# A nanobody against a Dactylosporangium sulfate transporter

A methionine in one of the target's helices was the most distinctive residue of this site, its long, flexible side chain met by several nanobody residues at once. The target was a sulfate transporter from Dactylosporangium, possibly just one domain of it, and the binder was a 117-residue VHH. All structures and outcomes here are computed predictions; none came from an assay.

Target sequence: MKDALIIDGELTVAVAAEQQARLRAFLERGTAADVDLSGVTELDTAGLQLLLVARREAAQRGITLTFHNPSRAVHDVFVMAHLDLDGAPR

Starting nanobody: QVQLVESGGGLVQAGDSLRLSCAASGRTSSILVMGWFRQAPGKERERVASIIIDLNLPDYADSVKGRFTISRDNAKRTLYLQMNTLKPEDTAVYYCAAHVHSGGPYWGQGTQVTVSS

Numbering runs sequentially along each chain and follows no antibody scheme. The methionine, Met80, lay against the binder's Val33, Phe37, Arg47 and His99. Next to it, the target's His82 formed hydrogen bonds with the binder's Arg47 and Asp59, while CDR3 also reached the target loop from Glu42 to Asp44. Each step mutated the parent, meaning the best design up to that point.

## CDR3 and the flank of Met80

With H101S, predicted affinity stayed about level with the parent's, and the mutation was not kept. The binder's His101 had rested on the target's Asp44 and made a backbone-to-backbone hydrogen bond with Leu43. Serine only brushed this loop, which suggests that the imidazole ring had contributed little.

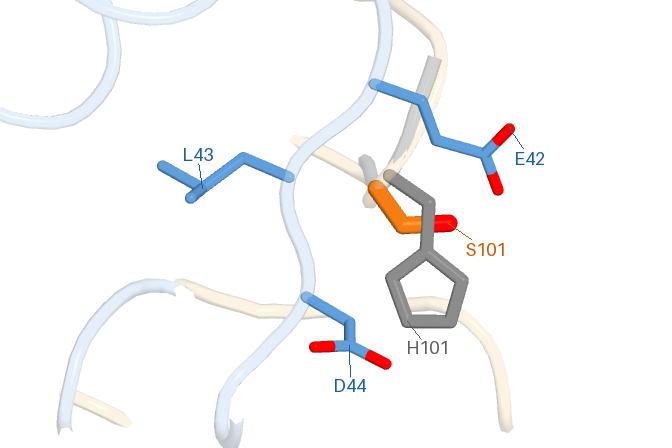
H101S beside the target's Glu42, Leu43 and Asp44, with the old side chain gray, the new one orange and target residues blue. Each close-up shows one of several predicted models, with close polar atoms joined by dashes; only those that persist from model to model count as bonds in the text.

With S50R+G104Q, the binder was expected to bind far less avidly. Its Ser50, in CDR2, had hydrogen-bonded to the backbone of the target's Met80, and its Gly104, in CDR3, had grazed Asp76. The variant found no reliable pose. Either enlargement could have crowded the interface, and their effects could not be separated.

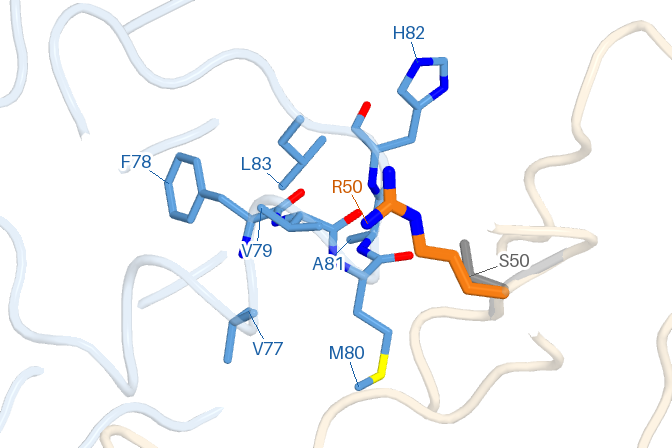
S50R near the target's Met80, Ala81 and His82, with the variant laid onto the parent's pose.

## CDR1 and the patch around Leu48

Versus the parent, L32A+I52V was predicted to bind far worse. The binder's Leu32 had spanned the target's Leu43, Asp44, Thr45, Leu48 and Val77, while its Ile52 covered Leu48 and Ala81. No dependable complex emerged. Shortening both side chains together perhaps left too little nonpolar surface against this patch.

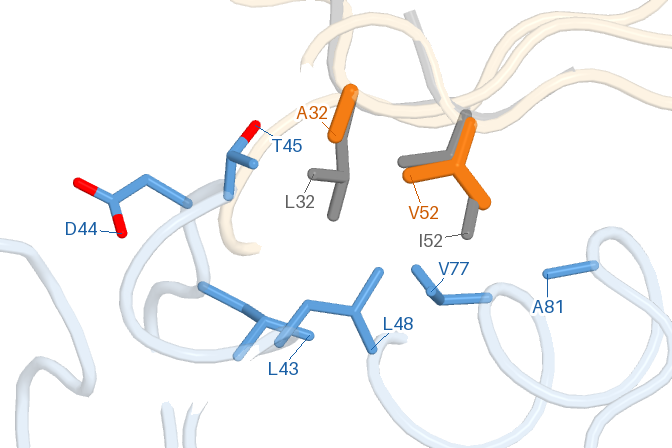
L32A+I52V near the target's Leu48, Val77 and Ala81, with the variant laid onto the parent's pose.

The L32V variant, modelled with the target, seemed a stronger binder and became the parent. Of leucine's target partners, valine kept only Asp44, and the binder's Asp54 lost its hydrogen bond to Thr45. The binder's Val33, however, now reached the target's Val77. A compact, branched residue may have let CDR1 settle more comfortably, although the contacts alone did not account for the gain.

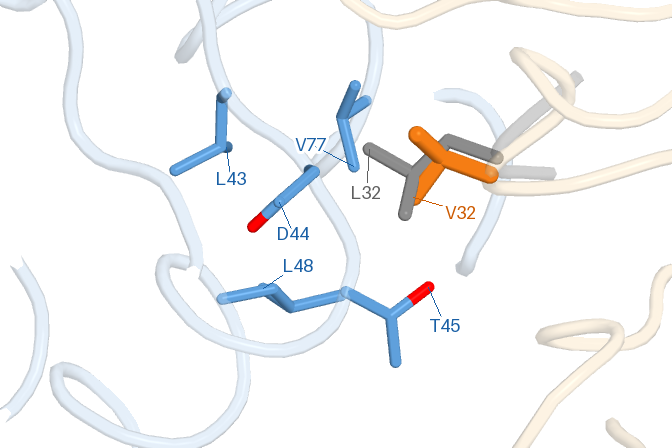
L32V beside the target's Leu43, Asp44, Thr45, Leu48 and Val77.

## The glycines of CDR3

With G103S, computed affinity sank below the parent's. Neither glycine nor serine at this binder position touched the target steadily, yet the binder's His99 lost its packing against the target's Ala73. Glycine permits backbone angles that other residues resist, so the cost may have come through the shape of the loop.

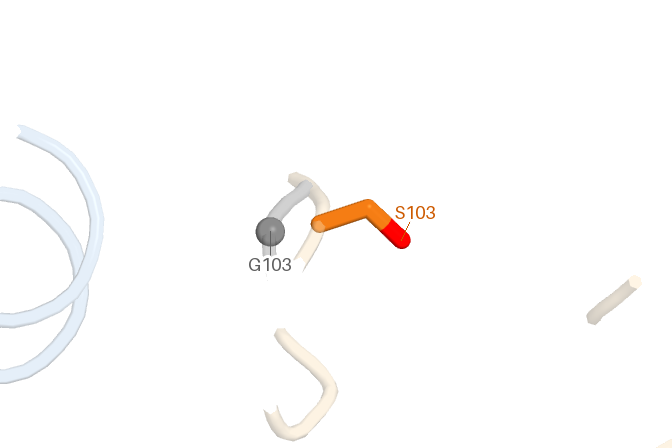
G103S, with no target residue close enough to be drawn.

Carrying G104L, the binder was predicted to hold the target far less avidly. Its Gly104 had only skimmed the target's Asp76, but with leucine there the complex could not be placed with confidence. The position apparently needed glycine's small size or flexibility, which raised the possibility that G104Q alone had been enough to upset the earlier pair.

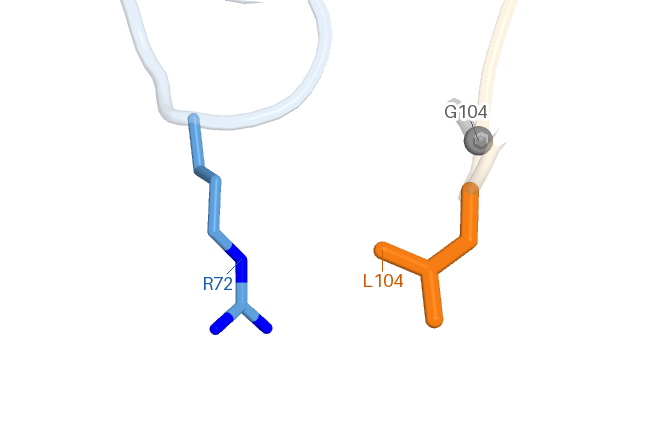
G104L, shown with the target's Arg72.

## The surface around Ala81 and the Glu42 edge

Compared with the parent, I52Y+A97M was expected to bind far worse. The binder's Ile52 had fitted against the target's Leu48 and Ala81, and its Ala97 had lain just within reach of Met80. No convincing pose remained. An aromatic ring and a long thioether chain plausibly added more bulk than the interface could hold, though neither was tried alone.

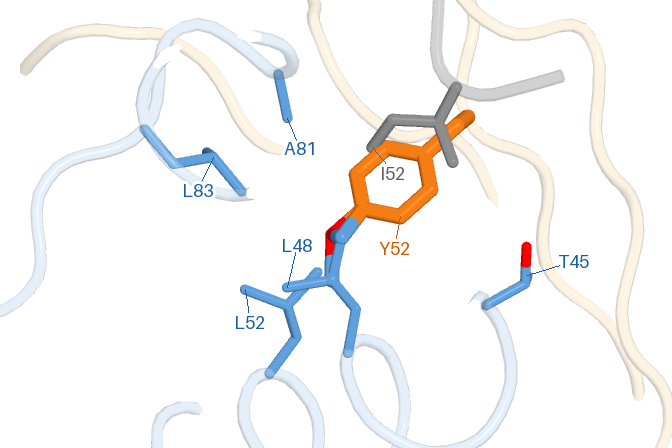
I52Y among the target's Thr45, Leu48, Leu52, Ala81 and Leu83.

In the modelled complex, S102G seemed a weaker binder. The binder's Ser102 had packed against the target's Glu42, which glycine scarcely reached. Losing that contact, or loosening a loop that already held two glycines, could have been responsible.

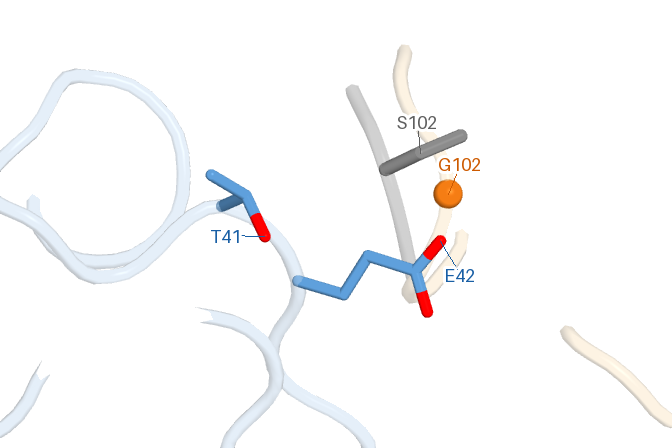
S102G beside the target's Thr41 and Glu42.

## CDR3 along the Met80 helix

With H99L+H101S, predicted affinity rose above the parent's, and both mutations were carried forward. The binder's Leu99 kept histidine's packing on the target's Asp76, Val77 and Met80 but gave up Ala73. Ser101 preserved the backbone bond to the target's Leu43 and the contact with Asp44. Elsewhere, the binder's Val33 left Val77 and its Ser102 eased away from Glu42.

Leucine suits a surface of valine and methionine because it has no polar atoms to strip of water. Since H101S had been neutral, H99L was the likelier source of the gain, but that comparison came from an earlier parent and H99L was never tried alone.

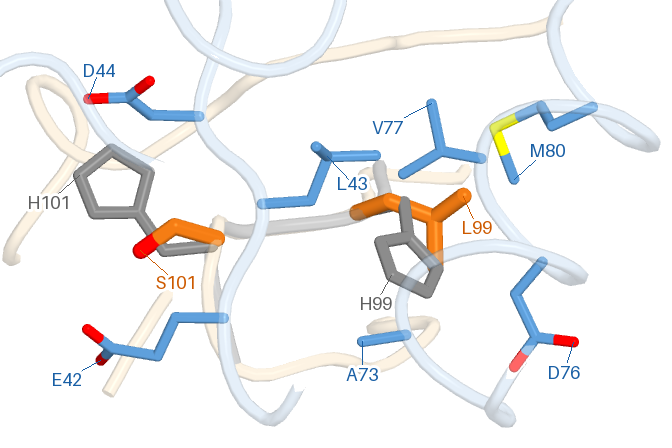
H99L+H101S against the target's Leu43, Asp44, Asp76, Val77 and Met80.

## The CDR3 turn and the acidic loop

With S102R+G103S, the binder was predicted to bind less avidly. Its Ser102 had barely reached the target's Thr41 and Glu42, whereas arginine packed on Glu42 and formed a salt bridge with it. The binder's Ser101 also gained packing and a hydrogen bond there, while position 103 stayed clear of the target. The new bonds apparently did not offset the loss of Gly103.

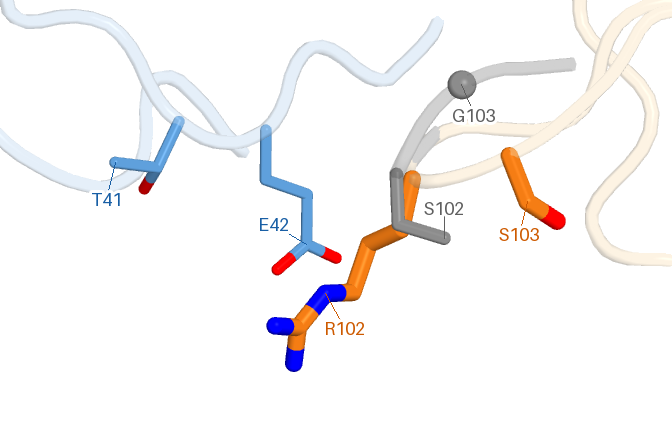
S102R+G103S near the target's Thr41 and Glu42.

Versus the same parent, G103S alone was predicted to bind worse. Serine again made no steady target contact. The binder's Ser101 gained the same interactions with the target's Glu42, but its Ser50 stopped packing on Met80. In both parents, then, this mutation disturbed a distant contact, consistent with a role for glycine in shaping CDR3.

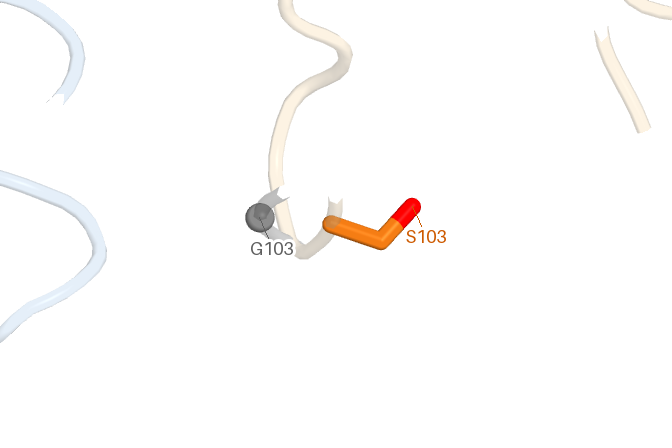
G103S in the Leu99-containing parent, with no target residue near enough to be drawn.

The modelled S102R+P105M variant seemed a far weaker binder. Its Met105 packed on the target's Met80, which proline had only grazed, and the backbone of Arg102 bonded to the target's Thr45, away from serine's place near Glu42. The whole pose had shifted. The binder's Phe37 gained the target's Asp76 and Val79, and its framework Glu44 formed a salt bridge with Arg72. In exchange, the binder's Val32 left Asp44, Val33 left Ala81, and Arg47 lost its hydrogen bond to His82.

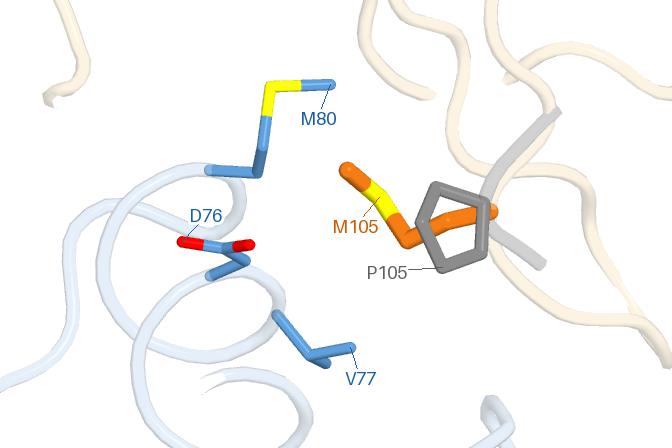
P105M near the target's Asp76, Val77 and Met80, with the parent laid onto the new pose.

## CDR2 and the Thr45 helix

With S50A+L55W, computed affinity fell far below the parent's, and no trustworthy pose was found. The binder's Ser50 had both packed on the target's Met80 and bonded to its backbone, while Leu55 had lain across Thr45 and Gln49. Alanine lacks the hydroxyl for such a bond, and tryptophan may have been too broad for leucine's place. Either could have caused the loss.

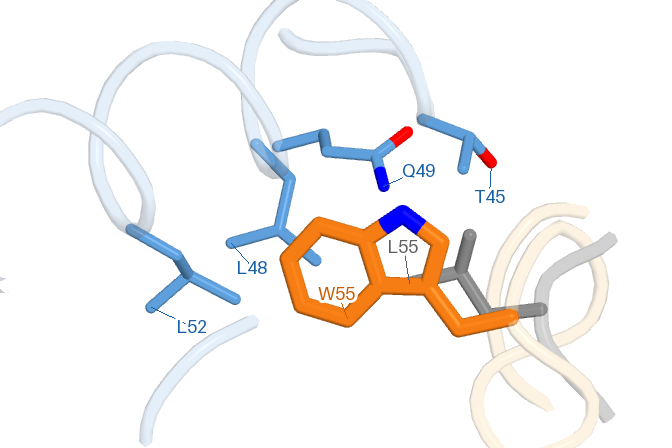
L55W near the target's Thr45, Leu48, Gln49 and Leu52, with the variant laid onto the parent's pose.

## CDR3 between Glu42 and Met80

With V100G+S102R, the binder was expected to bind far less avidly. Its Val100 had made no steady target contact, but glycine formed a backbone hydrogen bond to the target's Thr45, while Arg102 lost even serine's light touch on Thr41 and Glu42. The binder shifted much as it had with S102R+P105M, moving toward the target's Arg72, Asp76 and Val79 and surrendering the same contacts with Asp44, Ala81 and His82. Valine may have helped to brace the loop.

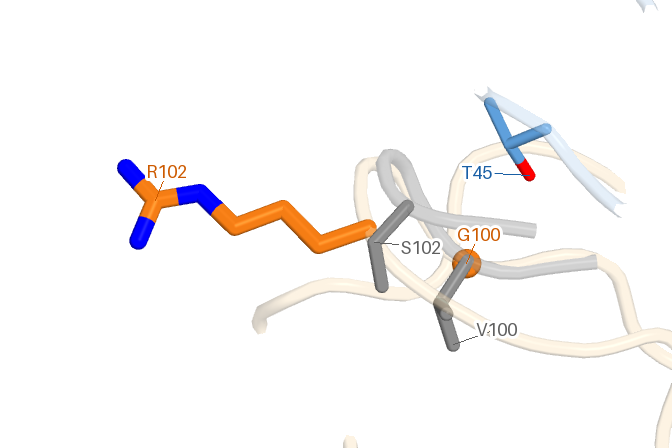
V100G+S102R with the target's Thr45, the parent laid onto the new pose.

Relative to the parent, S101N was computed to bind worse. Like serine, the binder's asparagine packed on the target's Asp44 and kept the backbone bond to Leu43. These unchanged contacts offered no explanation, and size alone was an unlikely cause, since the larger histidine had earlier matched serine.

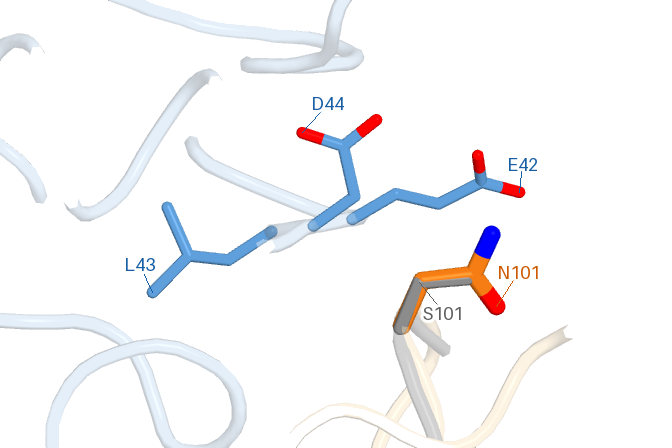
S101N beside the target's Glu42, Leu43 and Asp44.

The P105M variant seemed a weaker binder when modelled with the target. Its new methionine packed on the target's Met80, where proline had hardly touched, but the binder's Phe37 and Ser50 both lost their packing on that residue. Met105 may have competed with them, or the loop may have missed proline's rigidity.

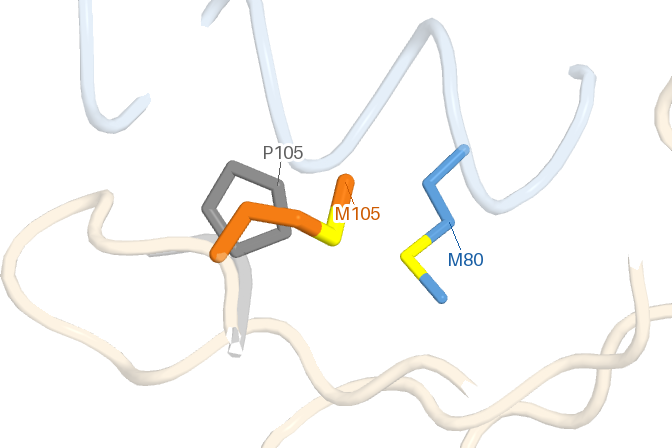
P105M beside the target's Met80.

With S102R alone, predicted affinity stayed about level, and the parent was retained. Replacing serine's glancing contact, the binder's arginine packed on the target's Glu42 and formed a salt bridge, and Ser101 gained packing and a hydrogen bond there too. Ion pairs at an interface's edge compete with water and often yield little. The result pointed to arginine's companion mutations, alone or combined with it, as the source of the earlier losses.

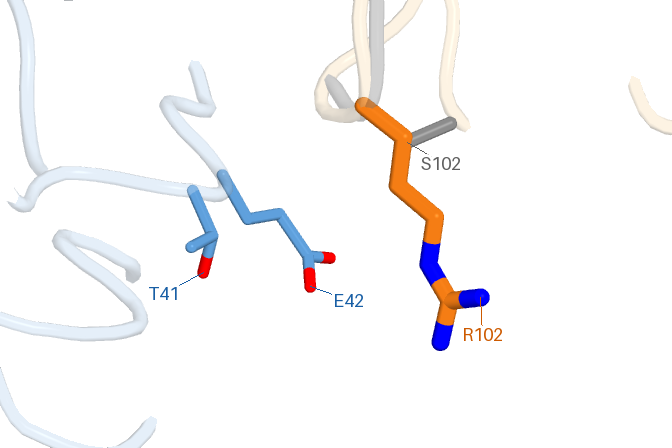
S102R beside the target's Thr41 and Glu42.

## What the site asks of a binder

The best design carried L32V+H99L+H101S. It was predicted to bind far better than the starting nanobody, with moderate confidence in the modelled interface.

Final nanobody: QVQLVESGGGLVQAGDSLRLSCAASGRTSSIVVMGWFRQAPGKERERVASIIIDLNLPDYADSVKGRFTISRDNAKRTLYLQMNTLKPEDTAVYYCAALVSSGGPYWGQGTQVTVSS

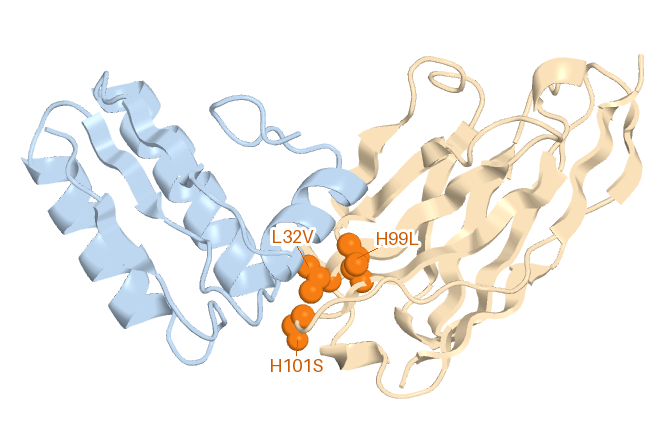
The final complex, with the target pale blue, the binder pale orange and side chains that differ from the start as orange spheres.

The predictions favored a close nonpolar fit around the target's Met80, supplied by the binder's Val33, Phe37 and Leu99, and valine over leucine at binder position 32. Aliphatic Ile52 and Leu55 covered the target's Leu48 and Ala81, and Thr45 and Gln49, respectively. Polar anchors completed the fit: the binder's small Ser50 bonded to the Met80 backbone, Arg47 and Asp59 bonded to His82, and the backbone of position 101 paired with Leu43. Several of these binder residues were changed only in pairs or never, so their individual worth remained uncertain.

Within CDR3, the predictions favored glycine at 103 and 104, proline at 105 and, less certainly, valine at 100. Position 101 accepted serine or histidine and disfavored asparagine; position 102 accepted serine or arginine and disfavored glycine. They argued against bulky additions near the target's Met80 and Leu48, and against seeking extra contacts at Glu42 or Arg72 at the expense of the hold on Met80, Ala81 and His82.